The target is a HEPN domain-containing protein from Betaproteobacteria, and the sequence used here may be just one domain of it. The binding site includes a helical stretch rich in acidic side chains, along with nearby loops that carry both charged and hydrophobic residues. The binder is a nanobody of 114 residues, numbered sequentially along its chain rather than by an antibody scheme.

Target sequence: MKSALDLARRYLELADRDIVAFSKMKDDPDFHATTTCFHAQQGIEKCLKAVLVLHGIAFRKTHDLDELVDLLIARQIPHPFESTTLSVMNPYAVLLRYEDIEFAGVTPAEADKIVALVRRWAGEVVK

Starting nanobody: QVQLVESGGGLVQAEGSLRLSCLVSGDLFSTSKLGWYRQAPGKQREFVARIWPDGDTLYADSVRGRFTISKDNSKKTLYLQMGSLQPEDTAVYYCRLKSYLGYWGQGTQVTVSS

Here is the predicted structure of the unmutated complex.
């Protein structure tokens, strides 16, 4: 039988696939920053989902990182970032649908700092 | 251009009630996730309640059973009915509209005296 811990570890494994892709792309000028940061966003999303699943917290099918963080807050789960720290990454999950919307975005280096923070936290929670 | 304007804050005695309103301009109201957040002095801003376009709701554990989020699409107004208020509920309350981008109101002060 699969436990909540087994499912949480599966989410971290999937997060790491995106984080590896991001890490290989972030210093390569042949990749657009939007493609690179899409993988950063996916890695962060899966880290959040890993922690939520570990605590038995259901979530809607979503790419909205703020919604996932709100669930952490609602259930008083400790986390090392404020409720809107991850908001800058949200556009990368849905950029093609919103191509005509201006947004500032982040550099791959800025995204890397956020990824590292979230992944370290998720790894400490999901052992 | 989206603008959010909160109202209904004020001073109330413990166990009292208040109803907050958030009037939203623009066309995004009925299709967006809407929510209330609060920030007490010296603390981080925290989630209070959310309502989805389909009417589903989520509450922070600290307010469940005491607060009710609702909306009126025709008036483009989000509501928070706050009951059984305690001094710990004292904060600036912010409404938020979340579509692709997130928009914040300016906040309304709620003060609960013992």
């Amino acid at each position: 039988m699969k436990s909540a811990l087994d499912l949480a570890r599966r989410y971290l494994e999937l997060a790491d696939r995106d984080i590896v892709a991001f890490s290989k792309m972030k210093d390569d000028p042949d990749f657009h920053a939007t493609t690179t940061c899409f993988h950063a966003q996916q890695g962060i999303e899966k880290c959040l989902k890993a922690v939520l699943v570990l605590h038995g917290i259901a979530f809607r099918k979503t790419h909205d990182l703020d919604e996932l963080v709100d669930l952490l807050i609602a259930r008083q789960i400790p986390h090392p970032f404020e409720s809107t720290t991850l908001s800058v990454m949200n556009p990368y999950a849905v950029l093609l649908r919103y191509e005509d919307i201006e947004f500032a975005g982040v550099t791959p280096a800025e995204a890397d700092k956020i990824v590292a923070l979230v992944r370290r936290w998720a790894g400490e929670v999901v052992k | 251009q989206v603008q959010l304007v909160e109202s209904g804050g004020g001073l109330v005695q413990a166990e009292g009630s208040l109803r907050l309103s958030c009037l939203v301009s623009g066309d995004l109201f009925s299709t967006s996730k809407l929510g209330w957040y609060r920030q007490a002095p010296g603390k981080q801003r925290e989630f209070v309640a959310r309502i989805w376009p389909d009417g589903d709701t989520l509450y922070a554990d600290s307010v469940r059973g005491r607060f009710t989020i609702s909306k009126d699409n025709s008036k483009k107004t989000l509501y928070l009915q706050m009951g059984s208020l305690q001094p710990e509920d004292t904060a600036v309350y912010y409404c938020r509209l979340k579509s692709y981008l997130g928009y914040w109101g300016q906040g309304t002060q709620v003060t609960v005296s013992s």

Nothing here is measured in a lab: every structure and every outcome is a computed prediction. Each round mutates the parent sequence, meaning the best design so far, and is compared with it. Mutations are always in the nanobody.

## Round 1: two positions in CDR2

What does p.Trp52Tyr + p.Leu58Glu do? In the starting nanobody, Trp52 rests against the target's Arg60 and Glu67, and Leu58 against its Leu71.

The pair is predicted to strengthen binding, and both mutations enter the parent sequence. Tyr52 keeps the contact with Arg60 and adds a hydrogen bond to it. Glu58 forms a salt bridge with the same arginine, despite sitting near the like-charged Glu67. The pose shifts too: the nanobody's Gln44 reaches the target's Ile73, its Phe47 and Asp61 leave Ala74, and its Asp54 loses a salt bridge to Arg60. Better polar pairing around Arg60 may explain the gain, but neither mutation can be credited alone.

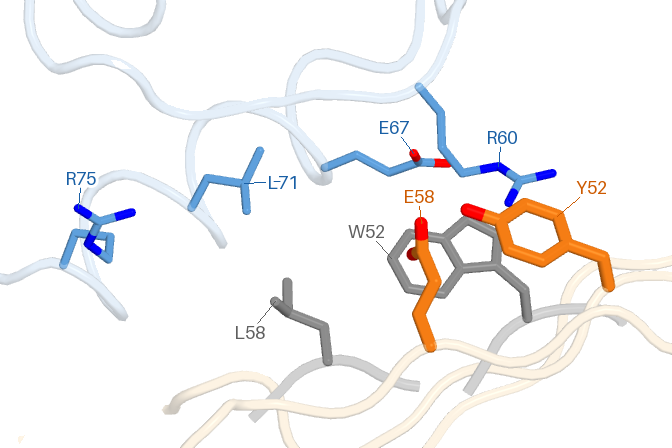
The p.Trp52Tyr + p.Leu58Glu mutations near Arg60, Glu67, Leu71 and Arg75, with old side chains in gray, new ones in orange and target residues in blue. These views use one predicted model apiece and draw its polar contacts as dashes; the text counts only contacts that most of the models share.

## Round 2: the charge at position 56

How does p.Asp56Gln fare? In the parent sequence, this CDR2 aspartate only grazes the target's Arg60.

Predicted binding is about the same, so Asp56 stays. Glutamine also just brushes Arg60. With Glu58 already paired to that arginine, a second negative charge may add little.

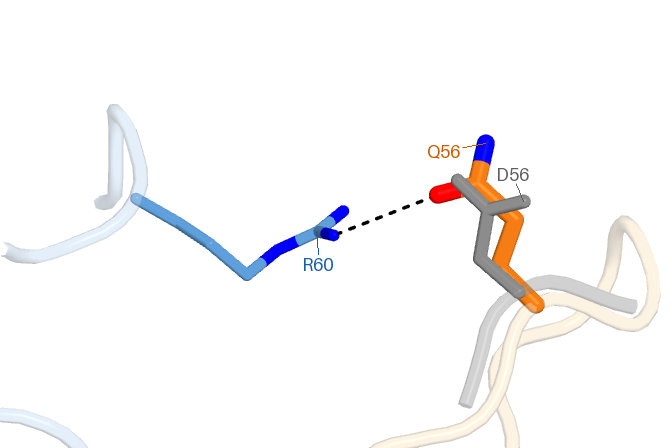
The p.Asp56Gln mutation beside target Arg60.

## Round 3: one base for another

What happens with p.Arg96Lys? Arg96, in CDR3, forms a salt bridge with the target's Asp66.

This variant is expected to be a stronger binder and becomes the parent sequence. Lysine makes the same salt bridge, so the contacts alone don't explain the gain. Its slimmer tip may simply fit the space more easily.

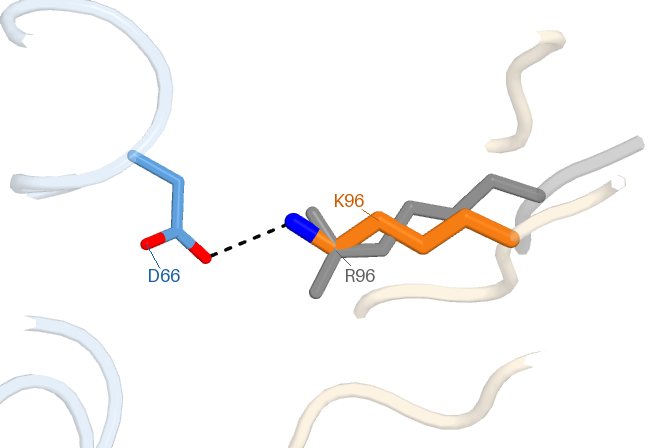
The p.Arg96Lys mutation beside target Asp66.

## Round 4: valine at position 100

What comes of p.Tyr100Val, which replaces a CDR3 ring with a small branched side chain? The nanobody's Tyr100 lies against the target's Ile101.

Expected affinity hardly moves, and tyrosine is kept. Valine touches both Val94 and Ile101 on the target, suggesting that a compact hydrophobic group can do the ring's job.

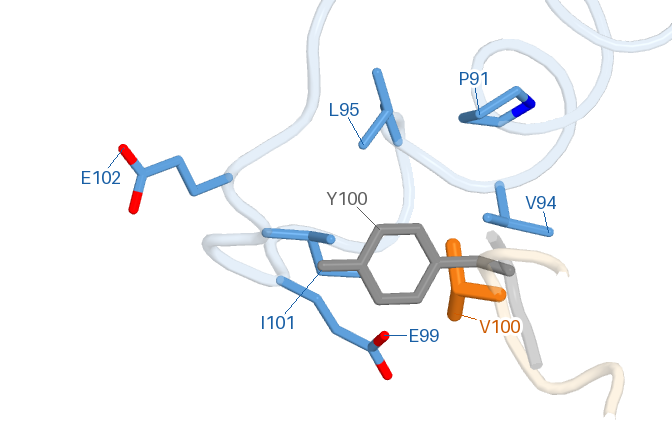
The p.Tyr100Val mutation among target residues including Pro91, Val94 and Ile101.

## Round 5: lysine at position 101

How does the interface respond to p.Leu101Lys? The nanobody's Leu101, also in CDR3, nestles against the target's Phe103.

Predicted binding is far weaker, and the mutation is dropped. Lysine finds no stable contact with the target, although its neighbor Tyr100 gains one with the target's Pro91. A charged group is costly to shield from water, which probably makes it a poor match for this hydrophobic spot.

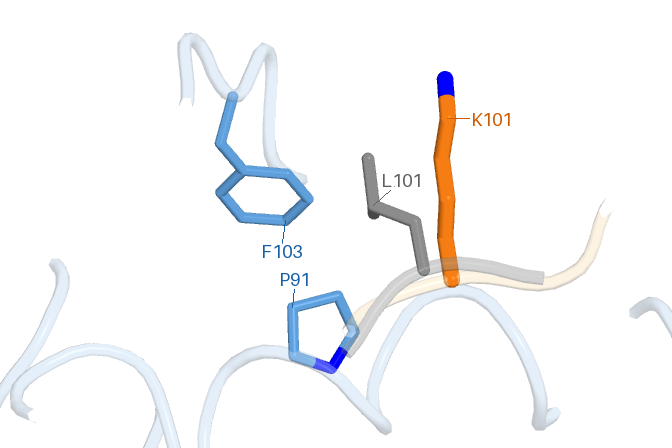
The p.Leu101Lys mutation near target Pro91 and Phe103.

## Round 6: leucine at position 100

What about p.Tyr100Leu? It puts a flexible aliphatic side chain where tyrosine meets the target's Ile101.

The prediction puts it roughly level with the parent sequence, which stays as it is. Leucine sits against the target's Pro91 and Ile101. As with valine, nonpolar contact seems to be enough without an aromatic ring.

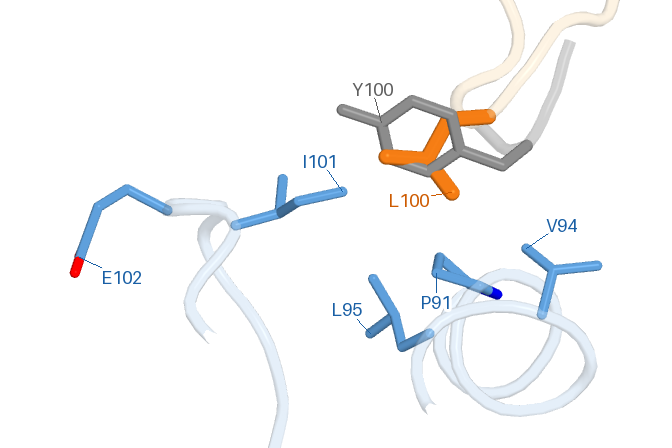
The p.Tyr100Leu mutation near target Pro91, Val94 and Ile101.

## Round 7: serine at position 100

Where does p.Tyr100Ser lead? The ring that leans on the target's Ile101 gives way to a small polar side chain.

The mutation is predicted to weaken binding and is not kept. Serine only skims the target's Pro91 and Val94. It likely offers too little nonpolar surface to cover the patch that tyrosine, valine and leucine all reach.

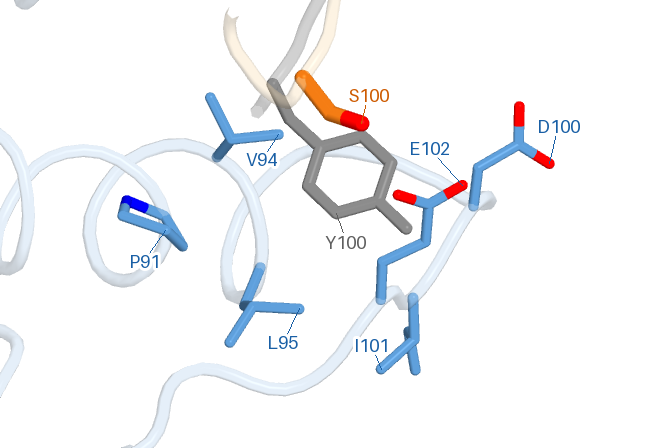
The p.Tyr100Ser mutation near target Pro91, Val94 and Ile101.

## Round 8: isoleucine at position 101

What is the effect of p.Leu101Ile, which swaps the leucine touching the target's Phe103 for its isomer?

No clear change in affinity is expected, so leucine remains. Isoleucine gives up Phe103 and makes only glancing contact with the target's Pro91, while the nanobody's Lys98 gains a salt bridge to Asp66. Since losing Phe103 is tolerated here, the trouble with lysine in round 5 may lie more in its charge than in that missing contact.

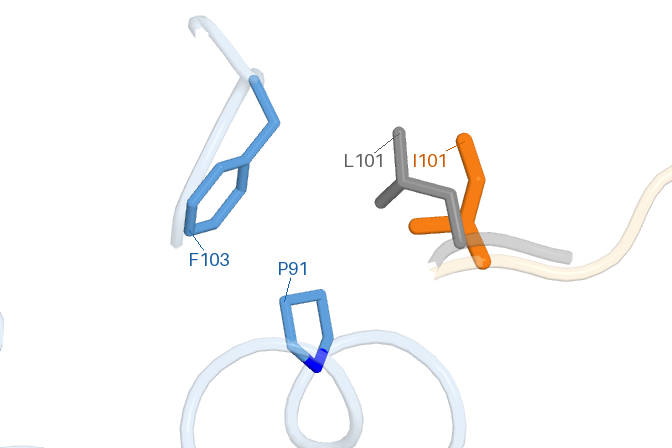
The p.Leu101Ile mutation near target Pro91 and Phe103.

## Round 9: arginine at position 100

How does p.Tyr100Arg play out? A long, positively charged side chain replaces the ring that contacts the target's Ile101.

It comes out behind in the prediction and is set aside. Arginine lies against the target's Asp100 and forms a salt bridge with it, and the nanobody's Lys33 gains contact with Glu67. The Ile101 contact is gone, however. A salt bridge apparently does not repay the loss of hydrophobic packing at this position.

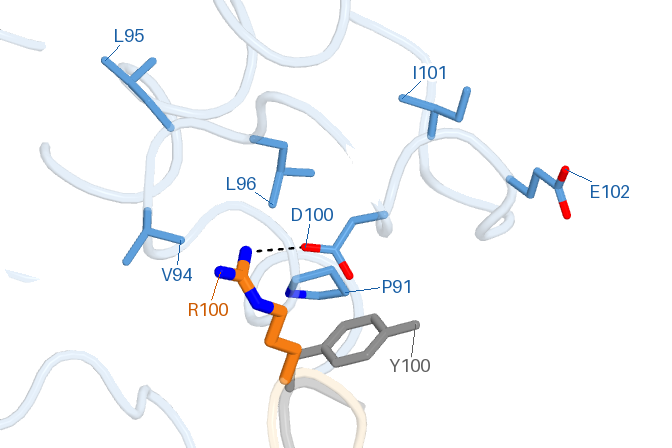
The p.Tyr100Arg mutation among target residues including Val94, Asp100 and Ile101.

## Round 10: isoleucine at position 57

What does p.Thr57Ile bring? Thr57 is in CDR2 and has no consistent contact with the target.

The mutation is expected to enhance affinity, and it joins the parent sequence. Isoleucine has no lasting target contact either, so the interface offers no direct explanation. It might steady the strand that carries Glu58, but that is a guess.

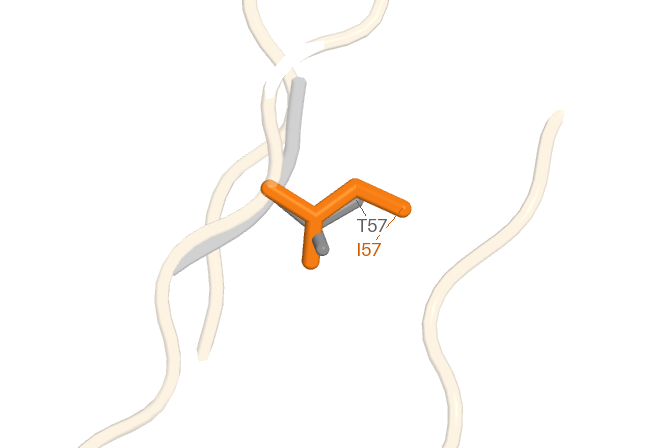
The p.Thr57Ile mutation, with no target residue close enough to be drawn.

## Round 11: arginine at position 33

What follows from p.Lys33Arg? Lys33, in CDR1, forms salt bridges with both Asp64 and Glu67 of the target.

The variant is expected to be a much weaker binder, and lysine stays. The nanobody can no longer be placed reliably on the target, so there are no new contacts to read. Because the charge is unchanged, shape is the likely issue: arginine's broad, flat tip may not fit where lysine's small one serves two acids.

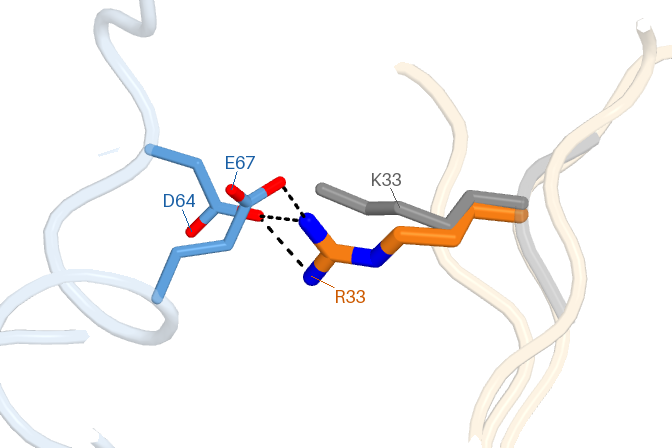
The p.Lys33Arg mutation beside target Asp64 and Glu67.

## Round 12: valine at position 100 again

How does p.Tyr100Val behave now that the parent sequence carries Ile57? Tyr100 still rests on the target's Ile101.

Once more, predicted binding is essentially unchanged, and tyrosine is retained. This time valine contacts the target's Pro91 and Val94. Which part of the hydrophobic patch gets covered seems to matter less than covering some of it.

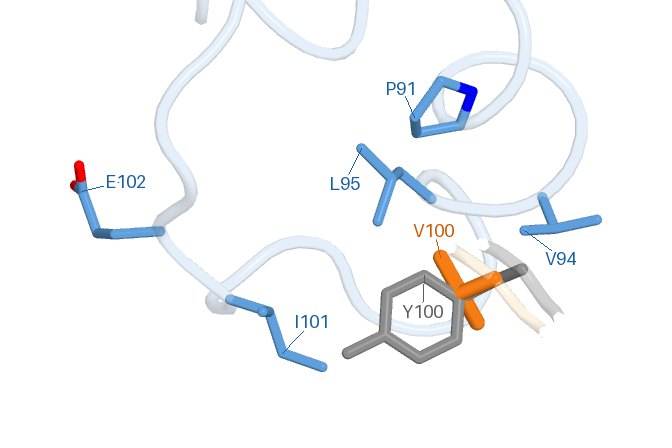
The p.Tyr100Val mutation near target Pro91, Val94 and Ile101.

## Round 13: positions 50 and 96

What is the result of p.Arg50Ser + p.Lys96Arg? Arg50, in CDR2, lies along the target's Glu67 and forms a salt bridge with Asp70, while Lys96 pairs with Asp66.

The combination falls far behind in the prediction, and neither mutation is kept. No dependable binding pose emerges. Earlier designs dock with arginine at position 96, so suspicion falls mainly on losing Arg50, whose charge and reach serine cannot replace. That mutation is not tested alone, though, and round 3 suggests Arg96 carries a cost too.

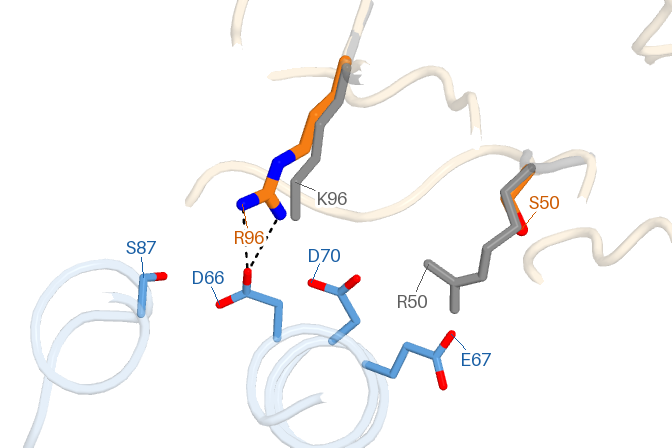
The p.Arg50Ser + p.Lys96Arg mutations near target Asp66, Glu67, Asp70 and Ser87.

## Round 14: tyrosine at position 33

What does p.Lys33Tyr do? A neutral ring takes the place of the lysine that bridges the target's Asp64 and Glu67.

It is expected to reduce affinity sharply and is discarded. Here too, the position of the nanobody on the target becomes uncertain. Tyrosine is bulky and cannot form salt bridges. Together with round 11, this suggests that the spot calls for a side chain both positive and slender.

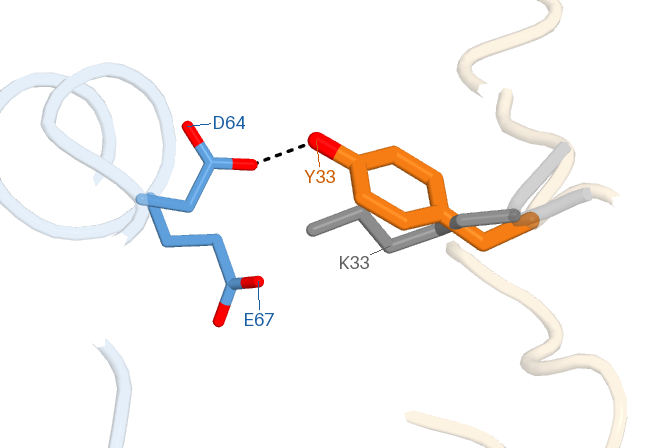
The p.Lys33Tyr mutation beside target Asp64 and Glu67.

## Round 15: serine at position 98

How does p.Lys98Ser turn out? This CDR3 lysine has salt bridges to the target's Asp64 and Asp66 in the starting design, but in the parent sequence it only brushes Asp64 and Asn90.

Predicted binding is stronger, and Ser98 is carried forward. Serine holds no steady contact with the target, so no new interaction accounts for the gain. Perhaps a long, charged side chain without a firm partner is a burden, especially with the nanobody's Lys33 and Lys96 already serving the nearby acids.

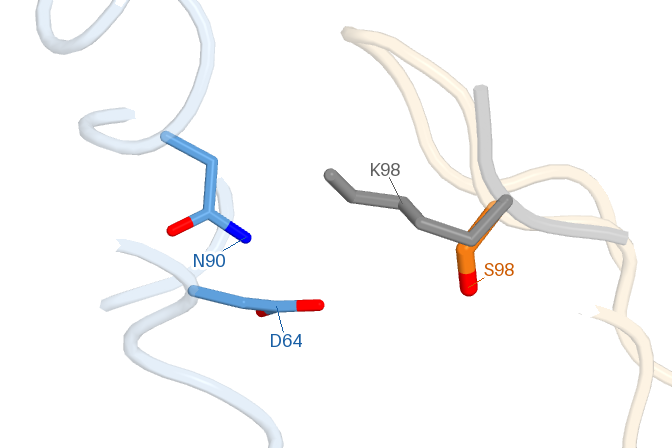
The p.Lys98Ser mutation near target Asp64 and Asn90.

## Round 16: tyrosine at position 58

What happens with p.Glu58Tyr? Glu58 forms a salt bridge with the target's Arg60 while sitting close to the negative charge of Glu67.

The mutation is predicted to weaken binding greatly, so glutamate stays. Tyrosine makes only slight contact with Arg60. The nanobody's Asp54 picks up a salt bridge to that arginine, and its Leu101 loses contact with the target's Phe103. The pairing of Glu58 with Arg60 appears to be worth more than any repulsion from Glu67, though the ring's bulk may also hurt.

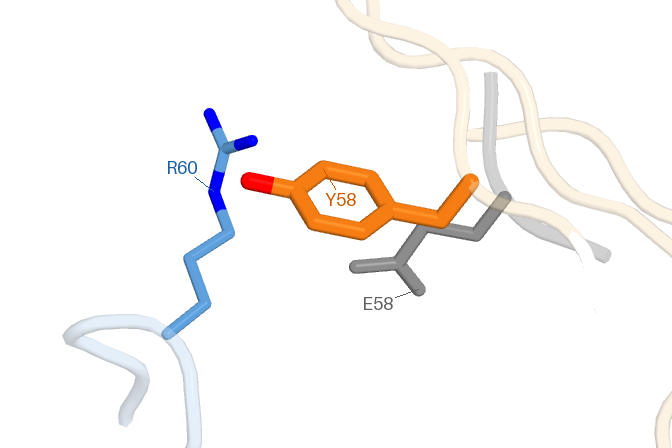
The p.Glu58Tyr mutation beside target Arg60.

## Round 17: histidine at position 96

What comes of p.Lys96His, at the residue that forms a salt bridge with the target's Asp66?

This variant is expected to be a weaker binder and is not adopted. Histidine keeps no stable hold on the target. It is shorter than lysine or arginine and mostly uncharged at neutral pH, which likely explains why they pair with Asp66 and it does not.

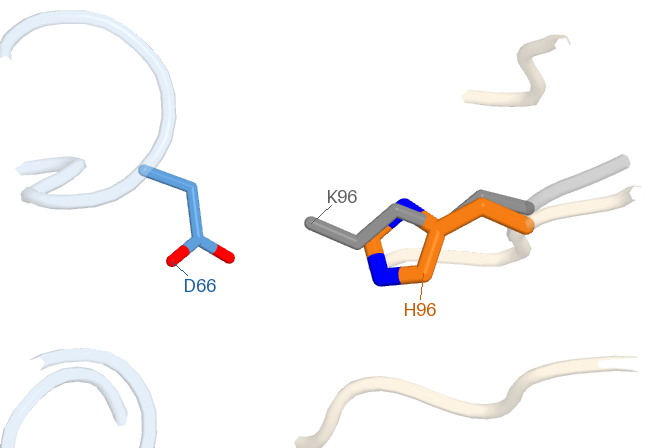
The p.Lys96His mutation beside target Asp66.

## Round 18: threonine at position 99

What is the effect of p.Ser99Thr? Ser99 sits in CDR3 without any regular target contact.

The prediction shows no real difference, and serine is kept. Threonine also stays clear of the target, so its extra methyl group probably has nothing to help or hinder.

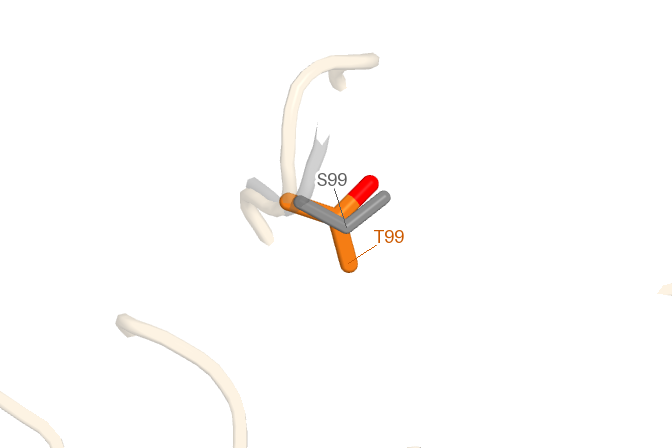
The p.Ser99Thr mutation, with no target residue close enough to be drawn.

## What this target wants

The best design is the parent sequence from round 15, carrying p.Trp52Tyr + p.Thr57Ile + p.Leu58Glu + p.Arg96Lys + p.Lys98Ser. It is expected to be a much stronger binder than the starting nanobody, and its interface is modelled with confidence.

Final nanobody: QVQLVESGGGLVQAEGSLRLSCLVSGDLFSTSKLGWYRQAPGKQREFVARIYPDGDIEYADSVRGRFTISKDNSKKTLYLQMGSLQPEDTAVYYCKLSSYLGYWGQGTQVTVSS

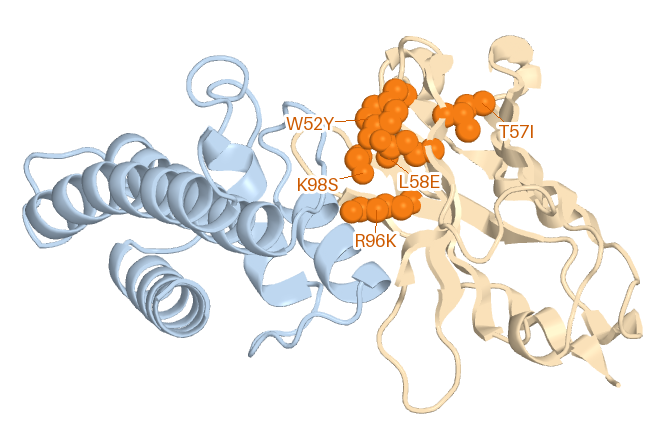
The whole final complex, with the target in pale blue, the nanobody in pale orange and the side chains that differ from the start as orange spheres.

The predictions favor well-placed positive charges against the target's acidic stretch. The nanobody's Lys33 pairs with Asp64 and Glu67, its Arg50 with Asp70, and its Lys96 with Asp66. Shape appears to matter as well as charge, since lysine is preferred to arginine at both 33 and 96.

For the target's Arg60, they favor a glutamate at nanobody position 58. Beside it, Tyr52 hydrogen-bonds to both Arg60 and Glu67 in the final model. Asp56 also pairs with Arg60 there, though it looks replaceable in round 2. The framework adds contacts that no round tests: Tyr37 and Phe47 meet the target's Asp70, and Gln44 meets Ile73 and His79.

For the target's patch of Pro91, Val94, Ile101 and Phe103, the predictions favor hydrophobic side chains in CDR3: tyrosine, valine or leucine at position 100, and leucine or isoleucine at 101. They also prefer isoleucine at nanobody position 57 and serine at 98, though neither holds onto the target.

The changes they disfavor are bulky replacements for Lys33, tyrosine at 58, histidine at 96, serine at 100, a positive charge at 100 or 101 and, with less certainty, the loss of Arg50.